User: The target is a eukaryotic yippee-like protein: MGLIYRRFLDGHSRVYCCSECKTHLSHSEALMSKAFQGHHGRAWLFHDVVNIIQGQPQDRPMTTGQHTVCDIFCINCQAVLGWKYEKAFEEDQKYKEGKFILERSLLCEVSA

The starting design is an antibody Fv: VH: EVTLKESGPALVKPTQTLTLTCTFSGFSLSLSGVAVGWIRQPPGKALEWLANIYLDDDKYYNPSLKNRLTISKDTSKNQVVLTMTNMDPVDTATYYCARLRRQTFDVWGQGTMVTVSS VL: DIQMTQSPSSLSASVGDRVTITCLASEDIDDSLAWYQQKPGKAPKLLIYAADTLESGVPSRFSGSGSGTDYTLTISSLQPEDFATYYCQQHFDILLTFGGGTKVEIK

Predicted starting complex, target first:
Amino acid sequence: MGLIYRRFLDGHSRVYCCSECKTHLSHSEALMSKAFQGHHGRAWLFHDVVNIIQGQPQDRPMTTGQHTVCDIFCINCQAVLGWKYEKAFEEDQKYKEGKFILERSLLCEVSA
Amino acid sequence: EVTLKESGPALVKPTQTLTLTCTFSGFSLSLSGVAVGWIRQPPGKALEWLANIYLDDDKYYNPSLKNRLTISKDTSKNQVVLTMTNMDPVDTATYYCARLRRQTFDVWGQGTMVTVSS
Amino acid sequence: DIQMTQSPSSLSASVGDRVTITCLASEDIDDSLAWYQQKPGKAPKLLIYAADTLESGVPSRFSGSGSGTDYTLTISSLQPEDFATYYCQQHFDILLTFGGGTKVEIK
């Protein structure tokens, strides 16, 4: 028997959910930037994300330099959602460390 | 009630370093997505964002001023400190600290006027 | 760096007039726009975020609209207490920028 722990994000003006299974992932107060690009179009940078499984660290060259990232997956349906920045090698990119990318096309939104 | 208050010198000489302290109450930086930021306004001019700081010590600076700014916090005192080096008369402005939520400034301090002159 | 251009820089209007202020972003900011009101000698006050969402306690005569790069603040019936300078601010990027401001004067 496997138990999937899901945290509901109540008391926020907007909640972002997995588009496949509606599991809550993040909210408008944690949204830091919409000015990112992912594999499926626009991607958004979040301070906090919940209800995810973090994959193994991988080094990736990006337009802003070398980064170490972990893919992140929905805890409920295991869909790939984006990635977490573990390390940025360029000093001006270190603000991303510990932050999460969610691909916009993989999200749905619930208004309060 | 959420409040923020700026403190620091009213007068700074050119080339000196400005240090401003924001003392806040009624909220915690430990809340998700909450930060404290600094914004300045020269007399009769527009608002200019300077810097933001989060609980996890994440810091973001206006790129045009990044080499002159340092933001830090003392969570035990509910304080955020802004340091700006090599002050010039063009830096004369009212300096505000404000709470950031949803990437907007929903509560502001009253501001403190800083004059840079010899 | 996202540049925000406000127009007009100033305007004069009578009590009861419908007033519109525009804000143009240098790129698509996906409705990530806030409006602030600043009265002389006071700190700014947040009116609107996410292009059209009124902050709590803001009178319903204030409204925001627009999309993409073009955004508008509307005051449906100008009141004497609306004499102020209005600023837009993009919150699309982590590096925030303000518009140049629009001063609204009551005739």
């Amino acid at each position: 028997m496997g138990l999937i722990y899901r945290r509901f994000l109540d008391g926020h003006s907007r909640v972002y959910c997995c588009s496949e299974c509606k599991t809550h992932l993040s909210h408008s107060e944690a949204l830091m930037s919409k000015a990112f690009q992912g594999h499926h179009g626009r991607a958004w940078l979040f301070h906090d994300v919940v209800n995810i499984i973090q994959g193994q660290p991988q080094d990736r060259p990006m337009t802003t330099g070398q980064h170490t990232v972990c893919d992140i997956f929905c805890i409920n349906c295991q869909a790939v959602l984006g990635w977490k920045y573990e390390k940025a090698f360029e000093e001006d990119q270190k603000y991303k460390e510990g932050k999460f990318i969610l691909e916009r096309s993989l999200l749905c939104e619930v208004s309060a | 009630e959420v409040t923020l208050k700026e403190s620091g010198p009213a007068l700074v000489k050119p080339t000196q370093t400005l240090t401003l302290t924001c003392t806040f109450s009624g909220f915690s930086l430990s809340l998700s997505g909450v930060a404290v930021g600094w914004i300045r306004q020269p007399p009769g001019k527009a608002l200019e964002w300077l810097a933001n700081i989060y609980l996890d010590d994440d810091k973001y600076y206006n790129p045009s001023l990044k080499n002159r700014l340092t933001i830090s916090k003392d969570t035990s005192k509910n304080q955020v400190v802004l340091t700006m080096t090599n002050m010039d008369p063009v830096d004369t402005a009212t300096y505000y600290c404000a709470r950031l939520r949803r990437q907007t400034f929903d509560v502001w301090g009253q501001g403190t006027m800083v004059t840079v002159s010899s | 760096d996202i540049q925000m251009t406000q127009s007009p820089s100033s305007l004069s209007a009578s009590v009861g007039d419908r007033v519109t202020i525009t804000c143009l972003a240098s790129e698509d900011i996906d409705d990530s726009l806030a409006w602030y009101q600043q009265k002389p000698g006071k700190a700014p006050k947040l009116l609107i975020y996410a292009a059209d969402t009124l902050e709590s306690g803001v009178p319903s005569r204030f409204s925001g609209s627009g999309s993409g790069t073009d955004y508008t603040l509307t005051i449906s019936s100008l009141q004497p207490e609306d004499f102020a300078t209005y600023y837009c601010q993009q919150h699309f990027d982590i590096l925030l920028t303000f518009g140049g401001g629009t001063k609204v004067e009551i005739k």

How does it sit on the target?

Advisor: With residues numbered sequentially along each chain, the light chain covers the target loop from M32 to A35. Light-chain D30, S32 and F92 gather around target K34, while light-chain I94 and heavy-chain Q103 rest against target M32. Heavy-chain R101 and R102 form salt bridges with target E29, and heavy-chain D56 and D58 do the same with target K99. Heavy-chain Y60 lies against target M32 and Y95.

All structures and outcomes here are computed rather than measured, with each effect drawn from a comparison of predicted interfaces.

User: Is heavy-chain Q103F beneficial, detrimental or neutral?

Advisor: Detrimental, by prediction. The glutamine in CDR-H3 lies against target M32 and hydrogen-bonds to its backbone. A phenyl ring could suit a methionine neighbour, but it is bulkier and cannot make that bond, and either difference may matter. The mutant cannot be placed reliably, and the starting design remains the incumbent.

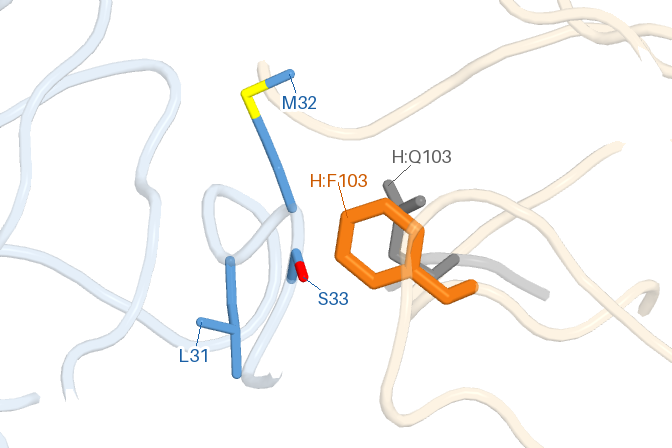
Heavy-chain Q103F, with the old side chain in gray, the new one in orange, and target L31, M32 and S33 in blue. Dashes in these pictures mark polar contacts in a single prediction; the discussion ignores those that don't recur across predictions.

User: Does heavy-chain Y54E + light-chain S32I strengthen or weaken the complex?

Advisor: It weakens the predicted complex greatly and is dropped. In the incumbent, heavy-chain Y54 leans on target H47, and light-chain S32 hydrogen-bonds to target K34. The design trades an aromatic ring for a charge and a small hydroxyl side chain for a branched hydrocarbon. Its pose is uncertain, and the loss cannot be assigned to either mutation alone.

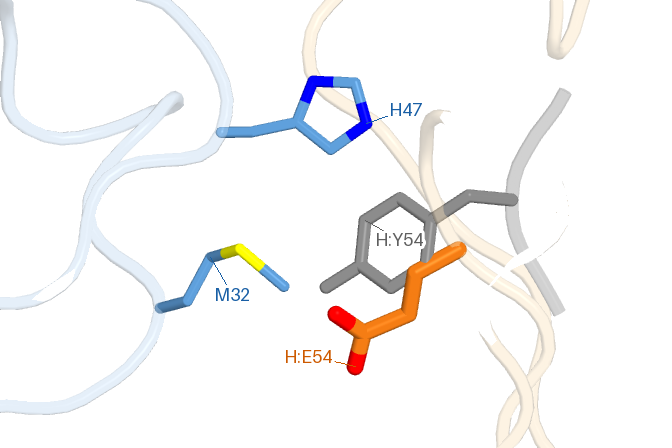
Heavy-chain Y54E laid onto the incumbent's pose, beside target M32 and H47.

User: Which way does affinity move with light-chain S32K?

Advisor: Downward, in the prediction, so the serine stays. Its hydrogen bond puts it close to target K34, where a long side chain may not fit and another positive charge could add repulsion. That is an inference, since the mutant has no dependable pose.

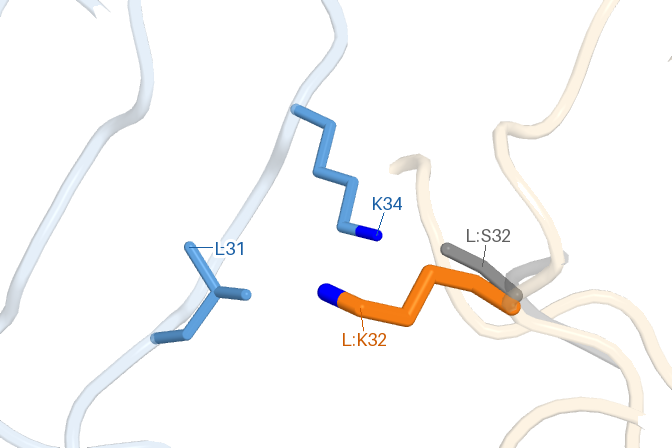
Light-chain S32K laid onto the incumbent's pose, near target L31 and K34.

User: Which label fits light-chain F92Q + D93V?

Advisor: Detrimental is the predicted label, and neither is kept. In CDR-L3, F92 covers target K34 and A35 and makes a backbone-to-backbone hydrogen bond with that lysine. Light-chain D93 hydrogen-bonds to target S33 and touches target A35. Glutamine gives up the ring and valine the polar group, so either could be responsible, but the new contacts are unresolved.

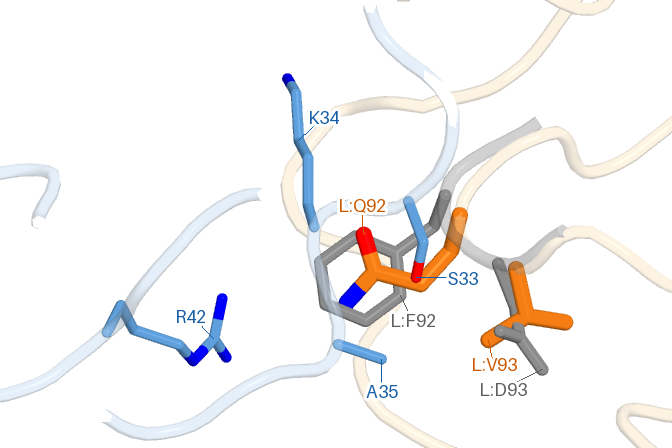
Light-chain F92Q + D93V with target S33, K34, A35 and R42.

User: Is the complex stronger or weaker with light-chain S32Q?

Advisor: Weaker, as modelled, and the incumbent stands. Glutamine could in principle replace serine's hydrogen bond to target K34, although no trustworthy pose emerges. Since this neutral residue loses ground as lysine does, length looks a better shared explanation than charge.

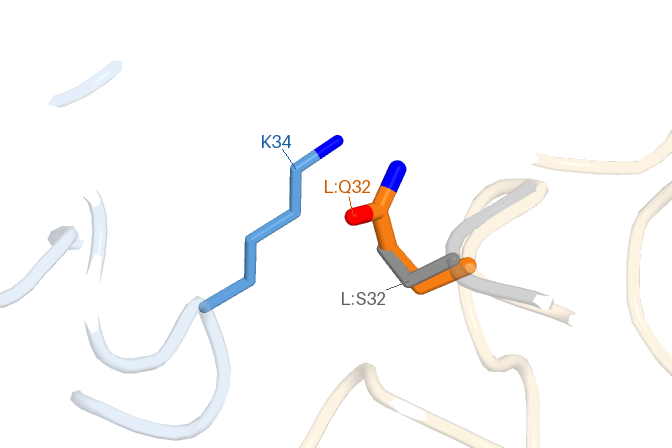
Light-chain S32Q next to target K34.

User: Where does light-chain F92A take the affinity?

Advisor: Predicted affinity falls, so the mutation is set aside. Alanine retains the backbone atoms that bond to target K34, but lacks the ring that covers target K34 and A35. Its placement is uncertain, yet this single mutation suggests that the side chain's packing matters in its own right.

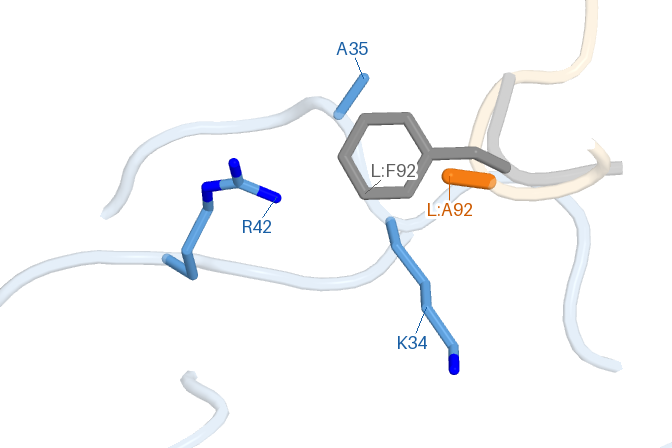
Light-chain F92A beside target K34, A35 and R42.

User: How would you label heavy-chain S32T + light-chain F92Y?

Advisor: Beneficial, by prediction, and this design becomes the incumbent. In CDR-H1, serine's hydrogen bond to target D48 gives way to threonine packing against target A30, a contact that suits its extra methyl group. Light-chain Y92 preserves the backbone bond to target K34 and the packing against target K34 and A35, while adding a hydroxyl. Both mutations go forward, with their separate contributions unknown.

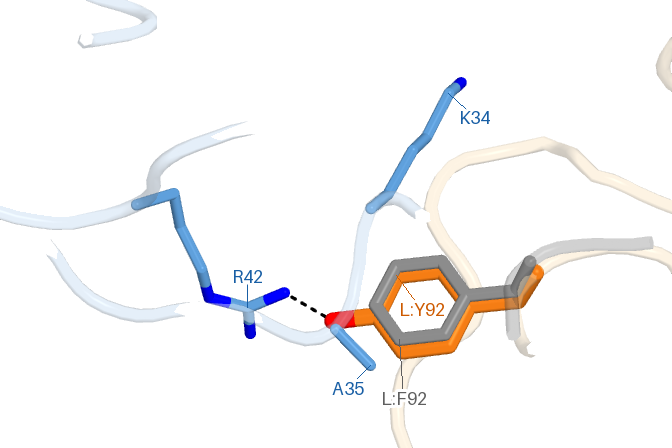
Light-chain F92Y with target K34, A35 and R42.

User: Does heavy-chain R102H + light-chain Y92D strengthen or weaken the complex?

Advisor: It is expected to weaken it severely, so the incumbent holds. Heavy-chain R102 lies along target E29 and forms a salt bridge with it, which the shorter, mostly neutral histidine is ill suited to do. On the light chain, aspartate removes the ring over target K34 and A35. Both are plausible costs, though the mutant gives no reliable pose to inspect.

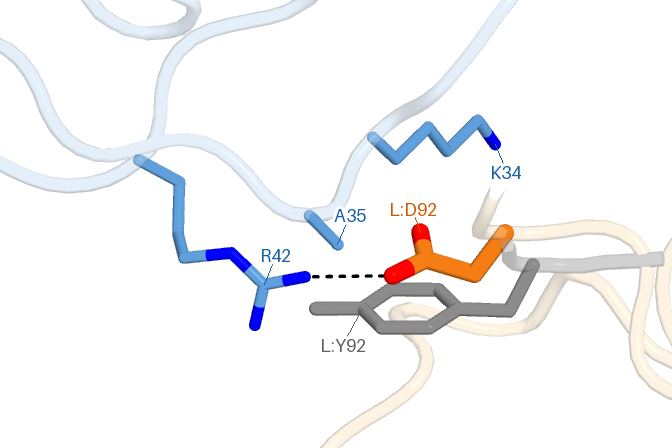
Light-chain Y92D near target K34, A35 and R42.

User: In which direction does affinity go with heavy-chain T32N + light-chain D30Y?

Advisor: Steeply downward, as computed, and both are discarded. Heavy-chain T32 touches target A30, and asparagine is a more polar partner for that methyl group. Light-chain D30 holds target K34 through packing, a backbone hydrogen bond and a salt bridge, the last of which tyrosine cannot supply. The new arrangement is unclear, as is each mutation's share of the loss.

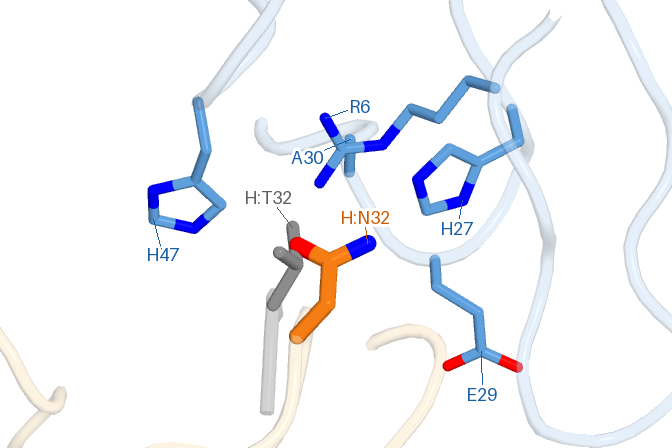
Heavy-chain T32N laid onto the incumbent's pose, among target R6, H27, E29, A30 and H47.

User: Is heavy-chain Y60I beneficial, detrimental or neutral?

Advisor: Strongly beneficial in the prediction, giving a new incumbent. Isoleucine in CDR-H2 rests against target Y95, as the tyrosine does. The gains appear elsewhere: heavy-chain K66, a framework residue, forms a salt bridge with target D92, and light-chain I94 now reaches target Y95. The smaller hydrophobic side chain may let its neighbours settle closer to this target helix.

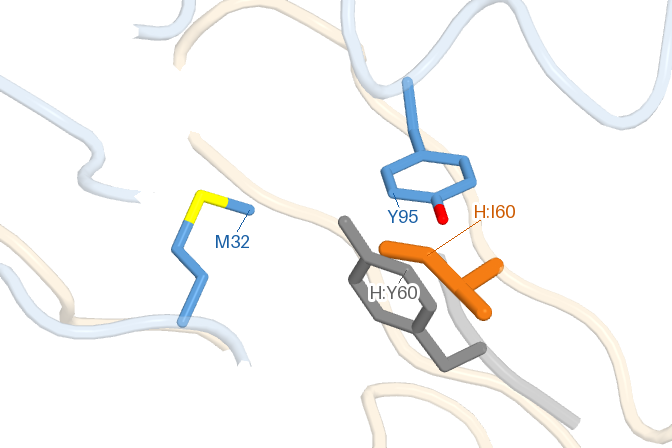
Heavy-chain Y60I beside target M32 and Y95.

User: Does light-chain S32A tighten or loosen the complex?

Advisor: Neither, as predicted binding is about the same, and the incumbent keeps its serine. Alanine loses the hydrogen bond to target K34 and only grazes it. Meanwhile, light-chain Y92 gains a backbone-to-backbone bond with target A35 and loses a hydrogen bond to target R42. Taken with lysine and glutamine, this suggests that small size matters more here than the hydroxyl.

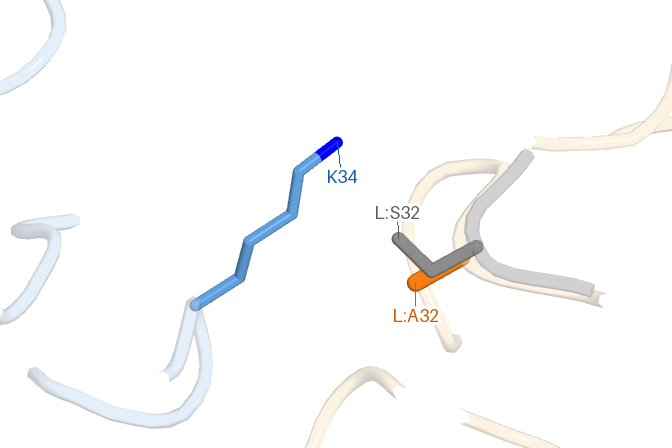
Light-chain S32A next to target K34.

User: Which way does affinity move with heavy-chain D56G + I60R?

Advisor: Downward, as modelled, so neither is adopted. Glycine loses the salt bridge to target K99 and makes no lasting contact. Arginine still lies against target Y95, but the bridge from heavy-chain K66 to target D92 disappears. Heavy-chain T32 picks up target H47, and light-chain Y92 and D93 gain hydrogen bonds to the target's K34 backbone and S33, respectively. The lost charge pairs may outweigh these gains, though the design isolates neither mutation.

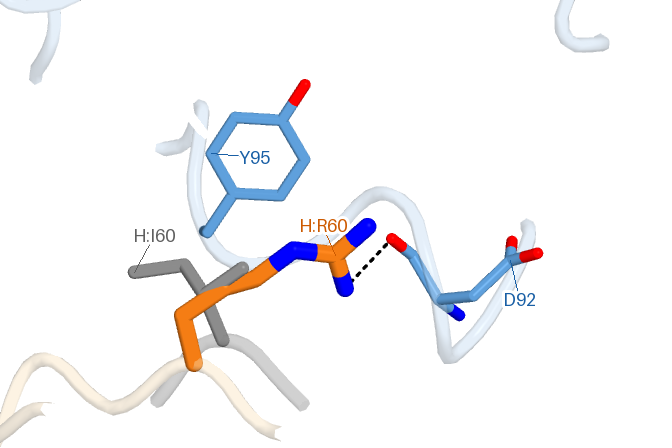
Heavy-chain I60R with target D92 and Y95.

User: What label does heavy-chain D58S get?

Advisor: Beneficial, by prediction, and it joins the incumbent. Serine keeps the contact with target Y95 and replaces a salt bridge to target K99 with a hydrogen bond. Those contacts alone do not explain a gain. Possibly heavy-chain D56 already satisfies the lysine's charge, and a neutral neighbour avoids the cost of stripping water from a second carboxylate.

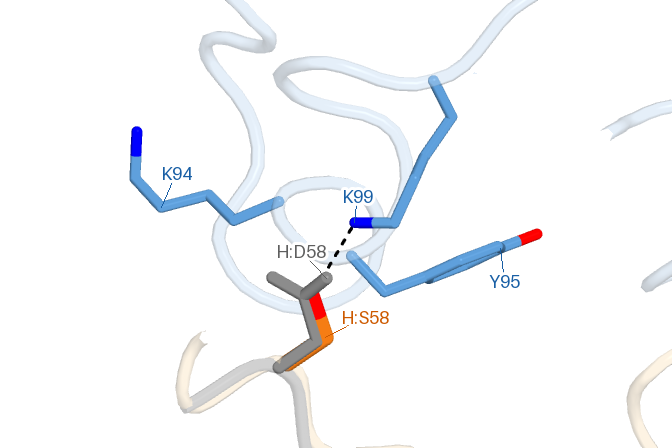
Heavy-chain D58S near target K94, Y95 and K99.

User: Does heavy-chain D56N strengthen or weaken the complex?

Advisor: It weakens the modelled complex, so the aspartate stays. Asparagine has nearly the same shape but no charge, and the salt bridge to target K99 dwindles to a glancing contact. This points to the charge as what matters, at least with serine at heavy-chain position 58.

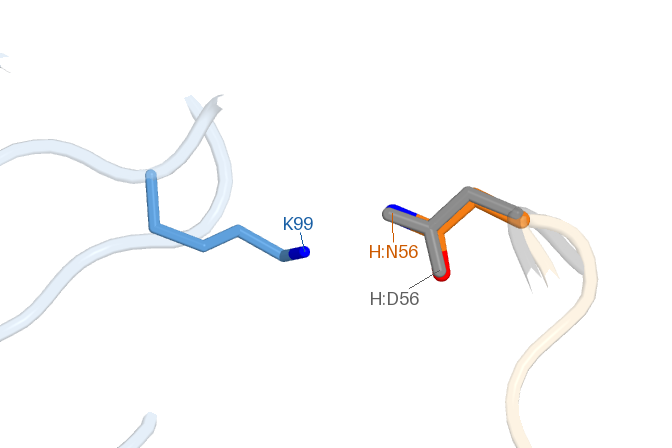
Heavy-chain D56N beside target K99.

User: Where does affinity go with heavy-chain Y54Q + K59F?

Advisor: It is predicted to fall, leaving the incumbent in place. Heavy-chain Y54 by now rests on target M32, whereas glutamine only brushes target M32 and H47. Heavy-chain position 59 hardly reaches target Y95 as either lysine or phenylalanine. Lost ring packing is a plausible cause, but an effect of K59F cannot be excluded.

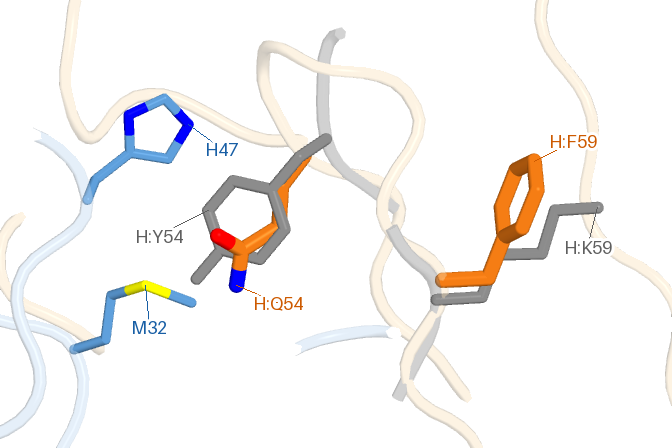
Heavy-chain Y54Q + K59F with target M32 and H47.

User: Which design comes out best overall?

Advisor: The one carrying heavy-chain S32T + D58S + Y60I and light-chain F92Y. It is predicted to bind far better than the start, with a confidently modelled interface.

Its sequence is: VH: EVTLKESGPALVKPTQTLTLTCTFSGFSLSLTGVAVGWIRQPPGKALEWLANIYLDDSKIYNPSLKNRLTISKDTSKNQVVLTMTNMDPVDTATYYCARLRRQTFDVWGQGTMVTVSS VL: DIQMTQSPSSLSASVGDRVTITCLASEDIDDSLAWYQQKPGKAPKLLIYAADTLESGVPSRFSGSGSGTDYTLTISSLQPEDFATYYCQQHYDILLTFGGGTKVEIK

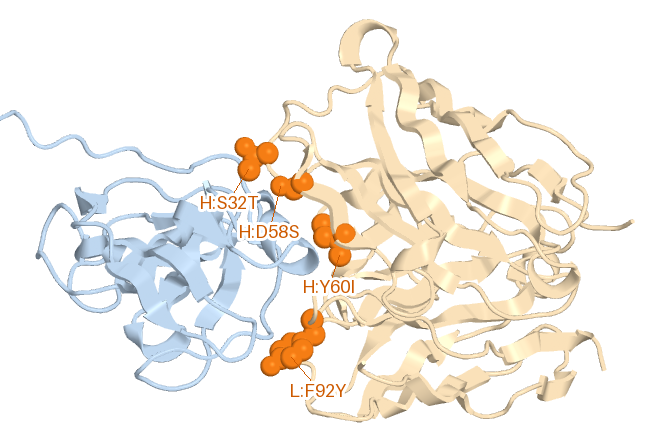
The whole final complex, with the target in pale blue, the binder in pale orange and the side chains that differ from the start as orange spheres.

User: What does this target want from a binder?

Advisor: The predictions favor matched charges around hydrophobic packing. Acidic light-chain D30 and heavy-chain D56 meet target K34 and K99, respectively. Basic heavy-chain R101 and R102 meet target E29, and heavy-chain K66 meets target D92. Of these binder residues, only D56 is tested by a single mutation.

For packing, they favor an aromatic ring at light-chain 92 over target K34 and A35, and isoleucine at heavy-chain 60 against target Y95. Heavy-chain Y54 and Q103 join light-chain I94 around target M32, while heavy-chain T32 sits against target H27 and A30. Beside the target's lysines, small neutral residues fare well: serine at heavy-chain 58, and serine or alanine at light-chain 32.

The predictions argue against long side chains at light-chain 32, phenylalanine at heavy-chain 103, removing the ring at light-chain 92 and neutralizing heavy-chain D56. Replacing heavy-chain Y54, heavy-chain R102 or light-chain D30 also looks risky, though that evidence comes only from paired mutations.